User: The target is an OmpH family outer membrane protein: MRTRLWLALFAAAPLLATGCARHHSQIAVVNVASLEQSWPKFQNYANQLQANFVAIRDSKLKPDEKRRQFAQLSQQSLRWQNEVSNDVRGAVQNIASQRNYQIVVTRQGVAFGGEDITDDVKAALKIPLTSPSPGSTK

The starting binder is a nanobody: QVQLVESGGGLVQAGGSLRLSCAASGIDDFYDPMAWYRQDPGKQRALVARIMLFGSIKYDDSVKGRFTISRDNAKNTVHLQMNSLKPEDTAVYYCNAYVIEEDSDYWGQGTQVTVSS

Modelled complex:
């Protein structure tokens, strides 16, 4: 029954019209850019990688030593990317299990539809929410 | 010979989008950091976004959430997707590559981006 997350093709199938989703999307959407933008852990890793890159690039080390240092920096970058990806995947898996989503996709692949769980993922990972104030105090 | 050729600049209305592309030739490794810089009239070039080793990315705070840098390794091309453009994004945008093997920076000739109200 999913529709647009795949390309789609139309499944002529045996879609029994009565089998449509009831009230609740089986598809959730995560805005990964919004997570990265608000996530202090991710920002700290990006800042450290940038600072280390500049330090190596502007050093007086010989080219062979610069290449070795960049190789070490690349390994660190990969470890941090894996850690962040695992954090997000774990949070998404828990939310999908709790709410019975069949598929969770990134925002960039979706023209419309799906339930946006970005704030729920932020909460699970303890990422600050940047949403506007609710507008009600009392 | 390392050469960088930018394309995709132009005139666009505020709120619009542009996609800049930078085709690199003469670079053997996909690991070399590549970046987009901007230059405002009368000012020094400033970093907009850098894609580093293994795809790690740094953005200037002013473009986070609006711009996306990406690399197409098959075509040895770097892109800057610029969304929600504002008049203050008007500048000449330059592609940069740091070629680790040569310990050298290379620059493109620049592409003008103009955002009208």
């Amino acid at each position: 029954m999913r529709t647009r997350l795949w390309l789609a093709l139309f499944a002529a199938a045996p879609l029994l019209a009565t089998g449509c989703a009831r009230h609740h999307s089986q598809i959730a959407v995560v805005n990964v850019a919004s997570l990265e933008q608000s996530w202090p852990k991710f920002q700290n890793y990006a800042n450290q990688l940038q600072a280390n890159f500049v330090a190596i690039r502007d050093s007086k080390l010989k080219p062979d030593e610069k290449r070795r240092q960049f190789a070490q920096l690349s390994q660190q970058s990969l470890r941090w990317q894996n850690e962040v990806s695992n954090d997000v995947r774990g949070a998404v898996q828990n939310i999908a299990s709790q709410r019975n989503y069949q598929i969770v996709v990134t925002r960039q692949g979706v023209a419309f539809g799906g339930e946006d769980i970005t704030d729920d993922v932020k909460a699970a990972l303890k990422i600050p929410l940047t949403s506007p104030s609710p507008g009600s105090t009392k | 010979q390392v050469q960088l050729v930018e394309s995709g600049g132009g005139l666009v209305q505020a709120g619009g989008s542009l996609r800049l592309s930078c085709a690199a030739s003469g670079i053997d490794d996909f690991y070399d950091p590549m970046a987009w810089y901007r230059q405002d009239p009368g000012k020094q070039r400033a970093l907009v976004a850098r894609i580093m080793l293994f795809g790690s990315i740094k953005y200037d705070d002013s473009v986070k959430g609006r711009f996306t840098i990406s690399r197409d390794n098959a075509k040895n091309t770097v892109h800057l997707q610029m969304n929600s453009l504002k008049p203050e994004d008007t500048a000449v945008y330059y592609c940069n590559a740091y070629v680790i093997e040569e310990d050298s920076d290379y620059w493109g000739q620049g592409t003008q981006v103009t955002v009208s109200s």

Where do they meet?

Expert: The site is mostly helical. The binder's CDR2 lies along target Leu49, Gln50, Phe53 and the stretch from Ser74 to Gln81, while CDR3 reaches target Lys66, Arg67 and Phe70. Numbering runs sequentially along each chain, without an antibody scheme. All structures and outcomes here are computed predictions, not measurements.

User: What does Arg50Lys do in the binder's CDR2?

Expert: The modelled interaction gets much weaker. Arg50 hydrogen-bonds to target Gln50 and rests against Phe53, despite the like charge of target Arg57 nearby. With lysine, no reliable binding arrangement emerges, suggesting that positive charge cannot replace arginine's flat, hydrogen-bonding guanidinium group.

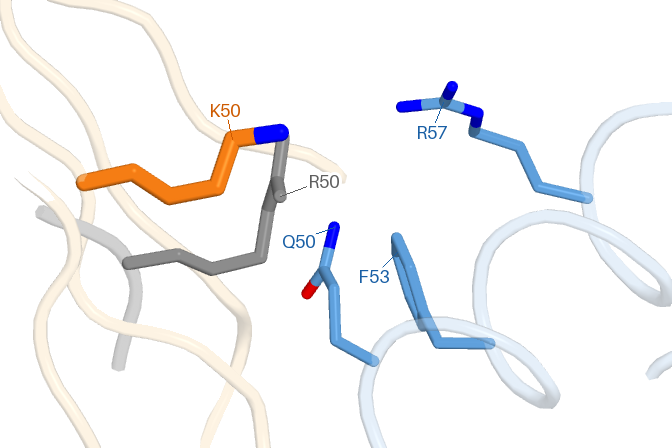
Arg50Lys beside target Gln50, Phe53 and Arg57, with the old side chain gray, the new one orange and target residues blue. These views use one predicted model apiece and draw its polar contacts as dashes; the text counts only contacts that most of the models share.

User: And Met52His?

Expert: This variant is far inferior by the score. Met52 lies against target Leu49, Gln50 and Phe53, whereas the histidine variant cannot be placed with confidence. A small polar ring may suit this largely greasy patch poorly.

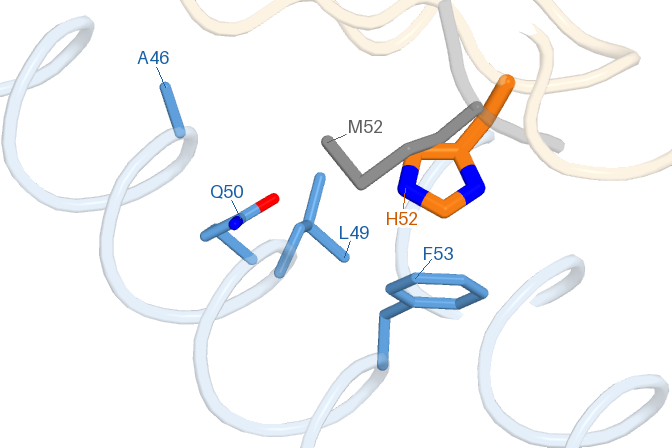
Met52His, overlaid on the earlier pose, near target Ala46, Leu49, Gln50 and Phe53.

User: What about Asp103Val in CDR3?

Expert: The predicted effect is positive, making this the current lead. Aspartate forms a salt bridge with target Lys66; valine instead nestles against Pro63, Lys66 and Arg67. Nonpolar contact with their carbon atoms seems worth more than the charge pair. Binder Glu101 also gains a backbone hydrogen bond to target Arg67.

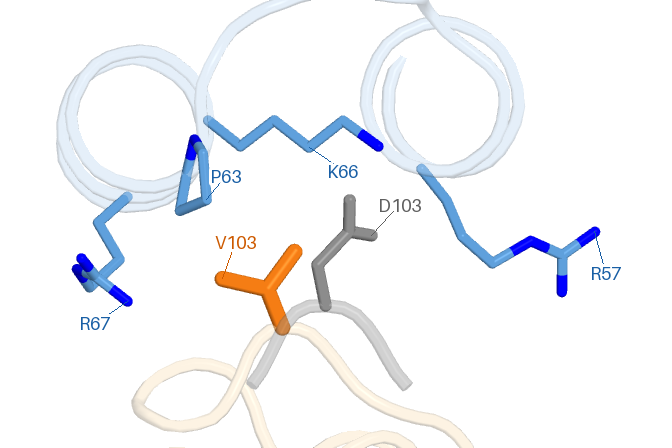
Asp103Val among target Arg57, Pro63, Lys66 and Arg67.

User: How does Ser56Gly + Val103Gly fare?

Expert: It is strongly disfavored by the calculation. In the current lead, Ser56 in CDR2 only grazes target Ala46 and Leu49, while Val103 covers the patch around target Pro63. Neither glycine keeps a stable contact, and the binder shifts. Losing valine's packing is a plausible cause, though the mutations are not separated.

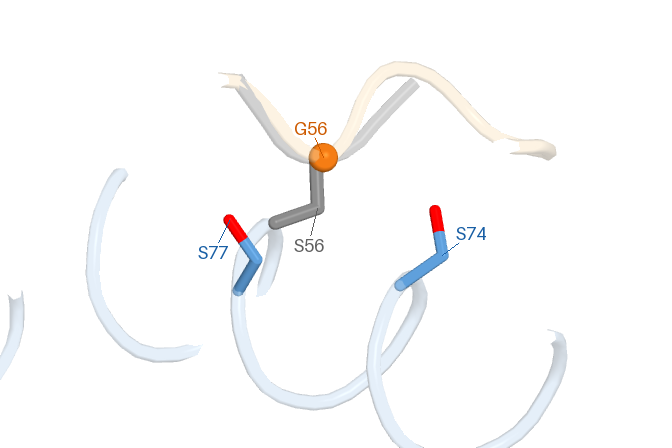
Ser56Gly near target Ser74 and Ser77, with the old binder overlaid on the new pose.

User: What happens with Phe54Met + Ser56Arg, both in CDR2?

Expert: The modelled interaction gets weaker. Phe54 touches target Leu78 and Gln81; in a shifted pose, methionine reaches Phe42, Tyr45, Ala46, Leu49, Trp80 and Gln81. Arg56 adds hydrogen bonds to target Asn47 and Gln50. However, binder Arg50 leaves target Phe53 and binder Val103 leaves target Pro63, losses that may outweigh the gains.

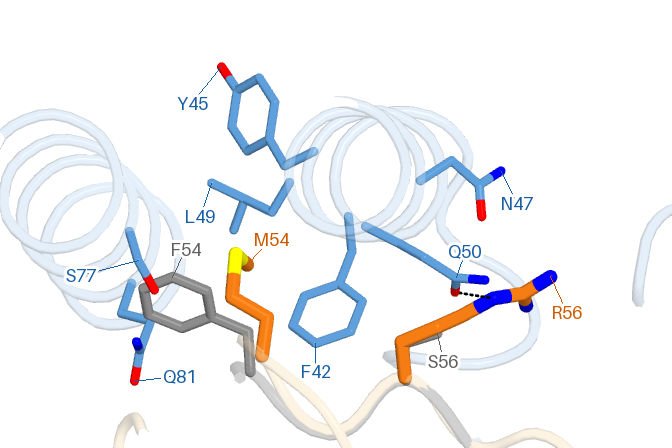
Phe54Met + Ser56Arg near target Phe42, Tyr45, Asn47 and Gln50, with the old binder overlaid on the new pose.

User: And Phe54Gly + Ile100Leu?

Expert: The pair is superior by the score and joins Val103 in the current lead. Glycine gives up the ring's packing and merely brushes target Phe42, Ser77 and Gln81. In CDR3, Leu100 keeps isoleucine's contact with target Phe70 and adds Phe53. Either reduced bulk in CDR2 or better hydrophobic reach in CDR3 could be responsible.

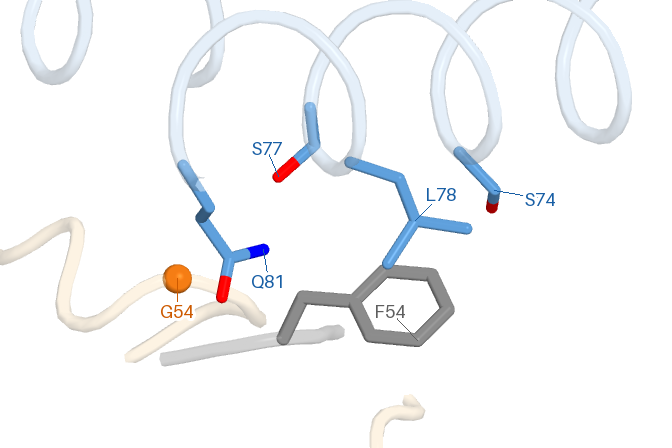
Phe54Gly beside target Ser74, Ser77, Leu78 and Gln81.

User: What comes of Met52Asn + Gly54Tyr?

Expert: The predicted effect is negative. Tyrosine fills the aromatic patch around target Phe42, Tyr45 and Trp80 that glycine hardly reaches. Asparagine trades methionine's packing for a hydrogen bond to target Gln50. The binder moves and its Arg50 comes off target Phe53, so the new contacts may come at the expense of central ones.

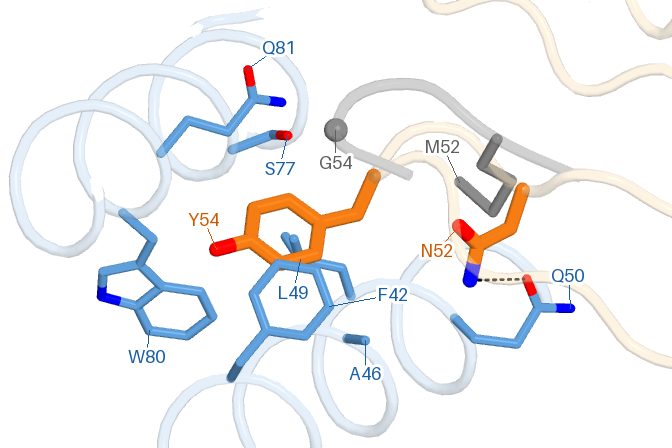
Met52Asn + Gly54Tyr among target Phe42, Leu49, Gln50, Trp80 and Gln81.

User: How about Arg50Phe?

Expert: The calculation disfavors it. Phenylalanine still touches target Gln50 and Phe53 and removes the like charge near Arg57, but the hydrogen bonds to Gln50 disappear and the pose changes. Together with the lysine result, this suggests that arginine's combination of flat packing and hydrogen bonding matters.

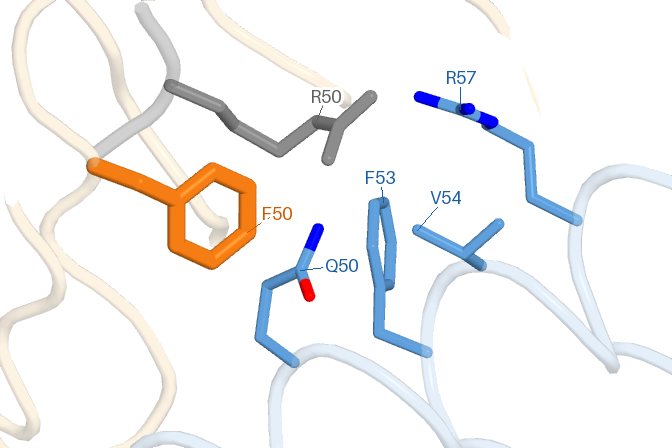
Arg50Phe beside target Gln50, Phe53, Val54 and Arg57.

User: What does Glu102Arg do in CDR3?

Expert: The predicted effect is about neutral, so the current lead stays. Glutamate has no lasting target contact, and arginine only skims target Arg67. The position probably lies too far out for its charge to matter.

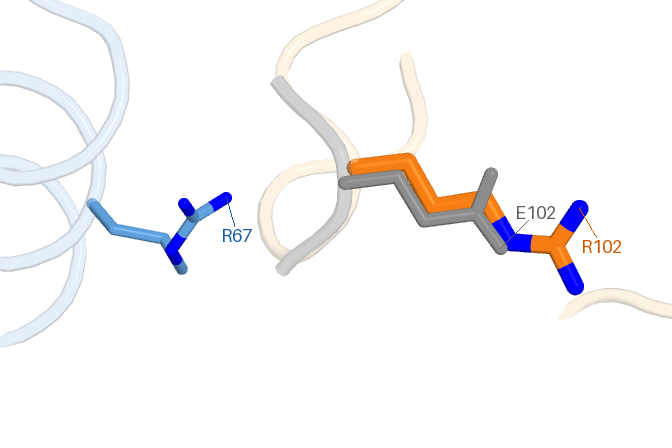
Glu102Arg near target Arg67.

User: And Leu53Pro + Ser56Ile in CDR2?

Expert: The modelled interaction gets stronger, and both mutations enter the current lead. Proline retains leucine's contacts with target Ser74 and Ser77 and adds a backbone hydrogen bond to Ser77. Ser56 by now hydrogen-bonds to target Ala46 and Gln50. As the pose adjusts, isoleucine instead settles among target Phe42, Tyr45, Ala46, Leu49, Trp80 and Gln81, with a backbone hydrogen bond to Gln81. Burying a branched hydrocarbon there makes chemical sense, but neither mutation is tested alone.

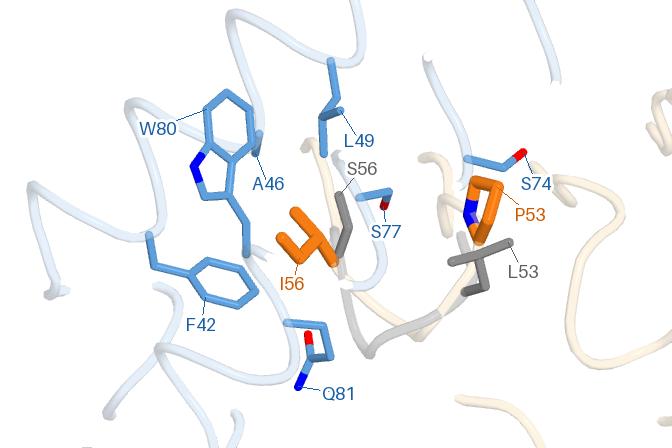
Leu53Pro + Ser56Ile near target Phe42, Leu49, Ser77 and Trp80, with the old binder overlaid on the new pose.

User: What is the result of Gly54Gln?

Expert: By the score, it is far inferior. Glycine makes only glancing contact with target Leu78 and Gln81. Glutamine presses against target Ser77 and Leu78, while binder Pro53 loses its packing on target Ser74 and Ser77, and binder Tyr31 loses target Leu78. A side chain here appears to displace its neighbors.

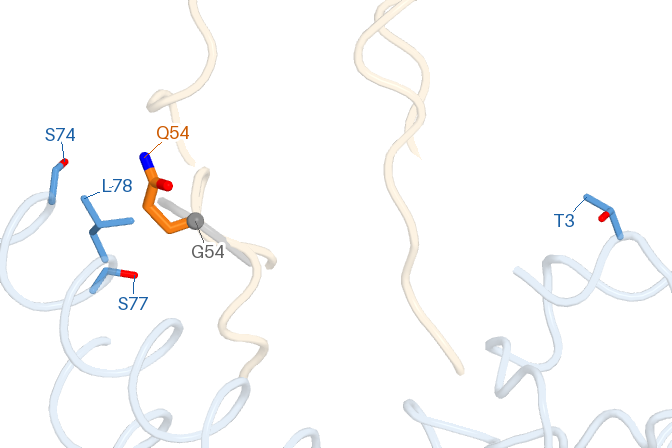
Gly54Gln with target Thr3, Ser74, Ser77 and Leu78.

User: How does Pro53Ala + Asp105Glu compare?

Expert: It comes out about level and is not kept. Alanine preserves the contact with target Ser74 and the backbone hydrogen bond to Ser77. In CDR3, Glu105 forms a salt bridge with target Arg57, which aspartate scarcely reaches. Both changes may be minor, or they may cancel.

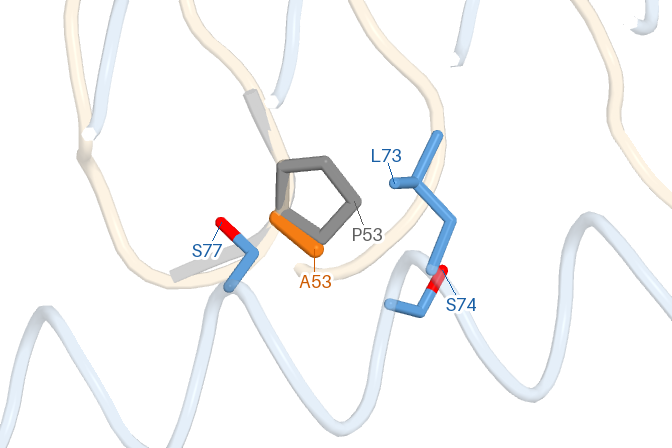
Pro53Ala beside target Leu73, Ser74 and Ser77.

User: What about Met52Tyr + Glu101Gln?

Expert: The modelled interaction is essentially unchanged, and the current lead stands. Tyrosine keeps methionine's contacts with target Leu49 and Phe53 and adds hydrogen bonds to Gln50; its large ring may supply nonpolar surface that histidine and asparagine lack. Gln101 retains the backbone hydrogen bond to target Arg67, which needs no side-chain charge.

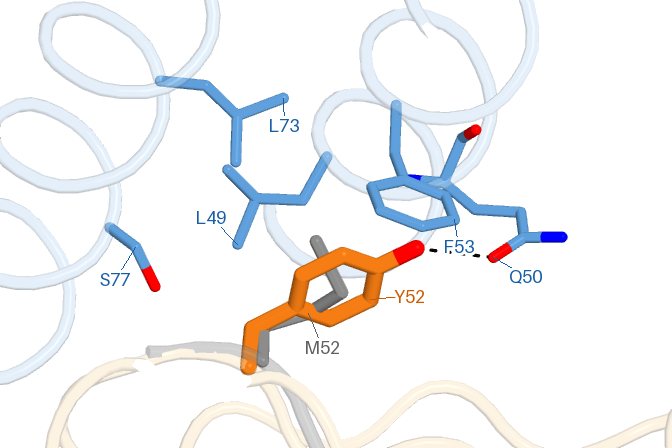
Met52Tyr among target Leu49, Gln50, Phe53, Leu73 and Ser77.

User: And Asp29Asn + Lys58Tyr?

Expert: The calculation shows no clear preference, so neither is carried forward. Position 29 in CDR1 makes no consistent target contact with either residue. In CDR2, tyrosine lies against target Ala46 and Gln50 as lysine does, and replaces the hydrogen bond to Asn47 with packing, apparently an even trade.

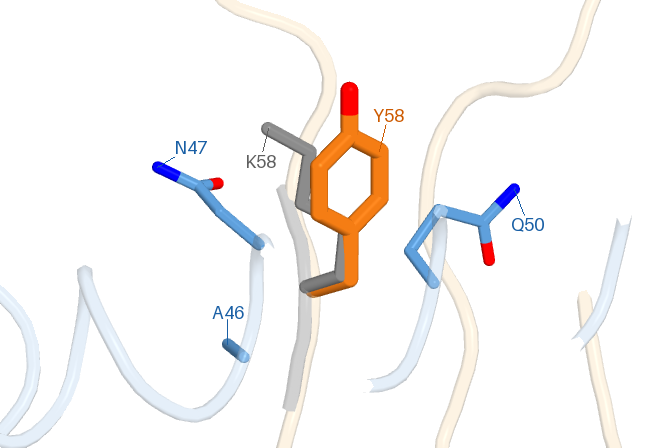
Lys58Tyr beside target Ala46, Asn47 and Gln50.

User: What does Pro53Ser do?

Expert: Its predicted effect is negative. Serine hydrogen-bonds to target Gln81 but loses proline's hold on Ser74 and Ser77. The binder shifts, and its Lys58 no longer bonds to target Asn47. Since leucine and alanine both keep contact with target Ser74, a polar side chain may draw the loop away.

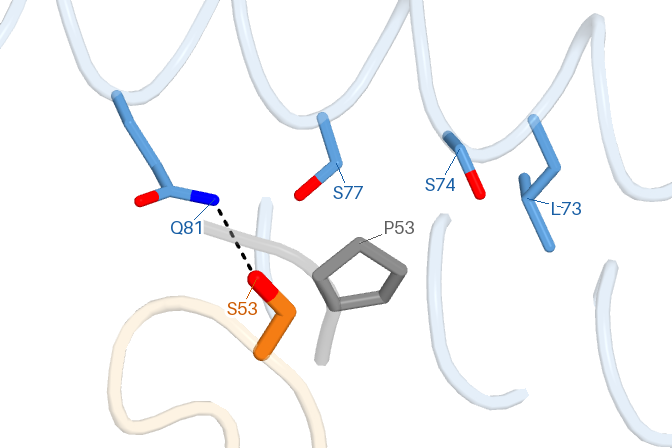
Pro53Ser near target Leu73, Ser74, Ser77 and Gln81.

User: Which design is best overall?

Expert: The one carrying Leu53Pro + Phe54Gly + Ser56Ile + Ile100Leu + Asp103Val. It is far superior to the start by the score, and its interface is predicted with confidence.

Its sequence is: QVQLVESGGGLVQAGGSLRLSCAASGIDDFYDPMAWYRQDPGKQRALVARIMPGGIIKYDDSVKGRFTISRDNAKNTVHLQMNSLKPEDTAVYYCNAYVLEEVSDYWGQGTQVTVSS

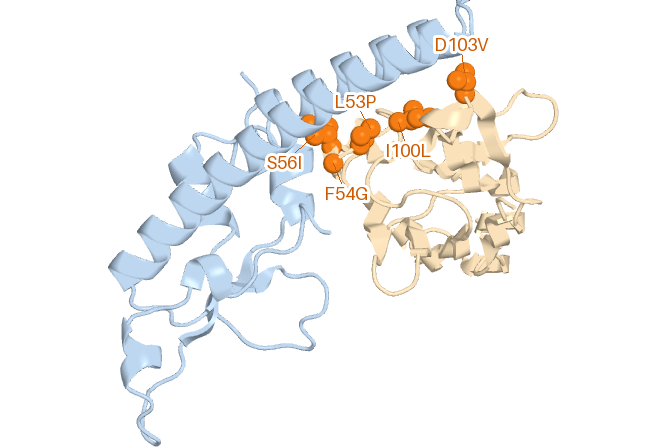
The final complex, with the target pale blue, the binder pale orange and side chains that differ from the start as orange spheres.

User: So what does this target want from a binder?

Expert: The predictions favor broad nonpolar contact along its helices, secured by hydrogen bonds. At the center, they favor arginine at binder position 50, against target Gln50 and Phe53, and methionine or possibly tyrosine at 52, against target Leu49 and Phe53. Binder Pro33 and Tyr98 also touch target Phe53, though neither is varied.

Elsewhere in CDR2, the favored combination is proline or perhaps alanine at 53, glycine at 54, and isoleucine at 56, filling the patch around target Phe42, Tyr45 and Trp80. In CDR3, it is leucine at 100 on target Phe70, and valine at 103 on target Pro63, Lys66 and Arg67. Support for binder Ile56 and Leu100 comes only from paired mutations.

The predictions argue against lysine or phenylalanine at binder position 50, small polar residues at 52 or 53, a bulky side chain at 54, and glycine at both 56 and 103. The changes tried at 29, 58, 101, 102 and 105 appear to matter little. Extra contacts alone do not ensure a better prediction, particularly when they cost the packing on target Phe53 or along Ser74 and Ser77.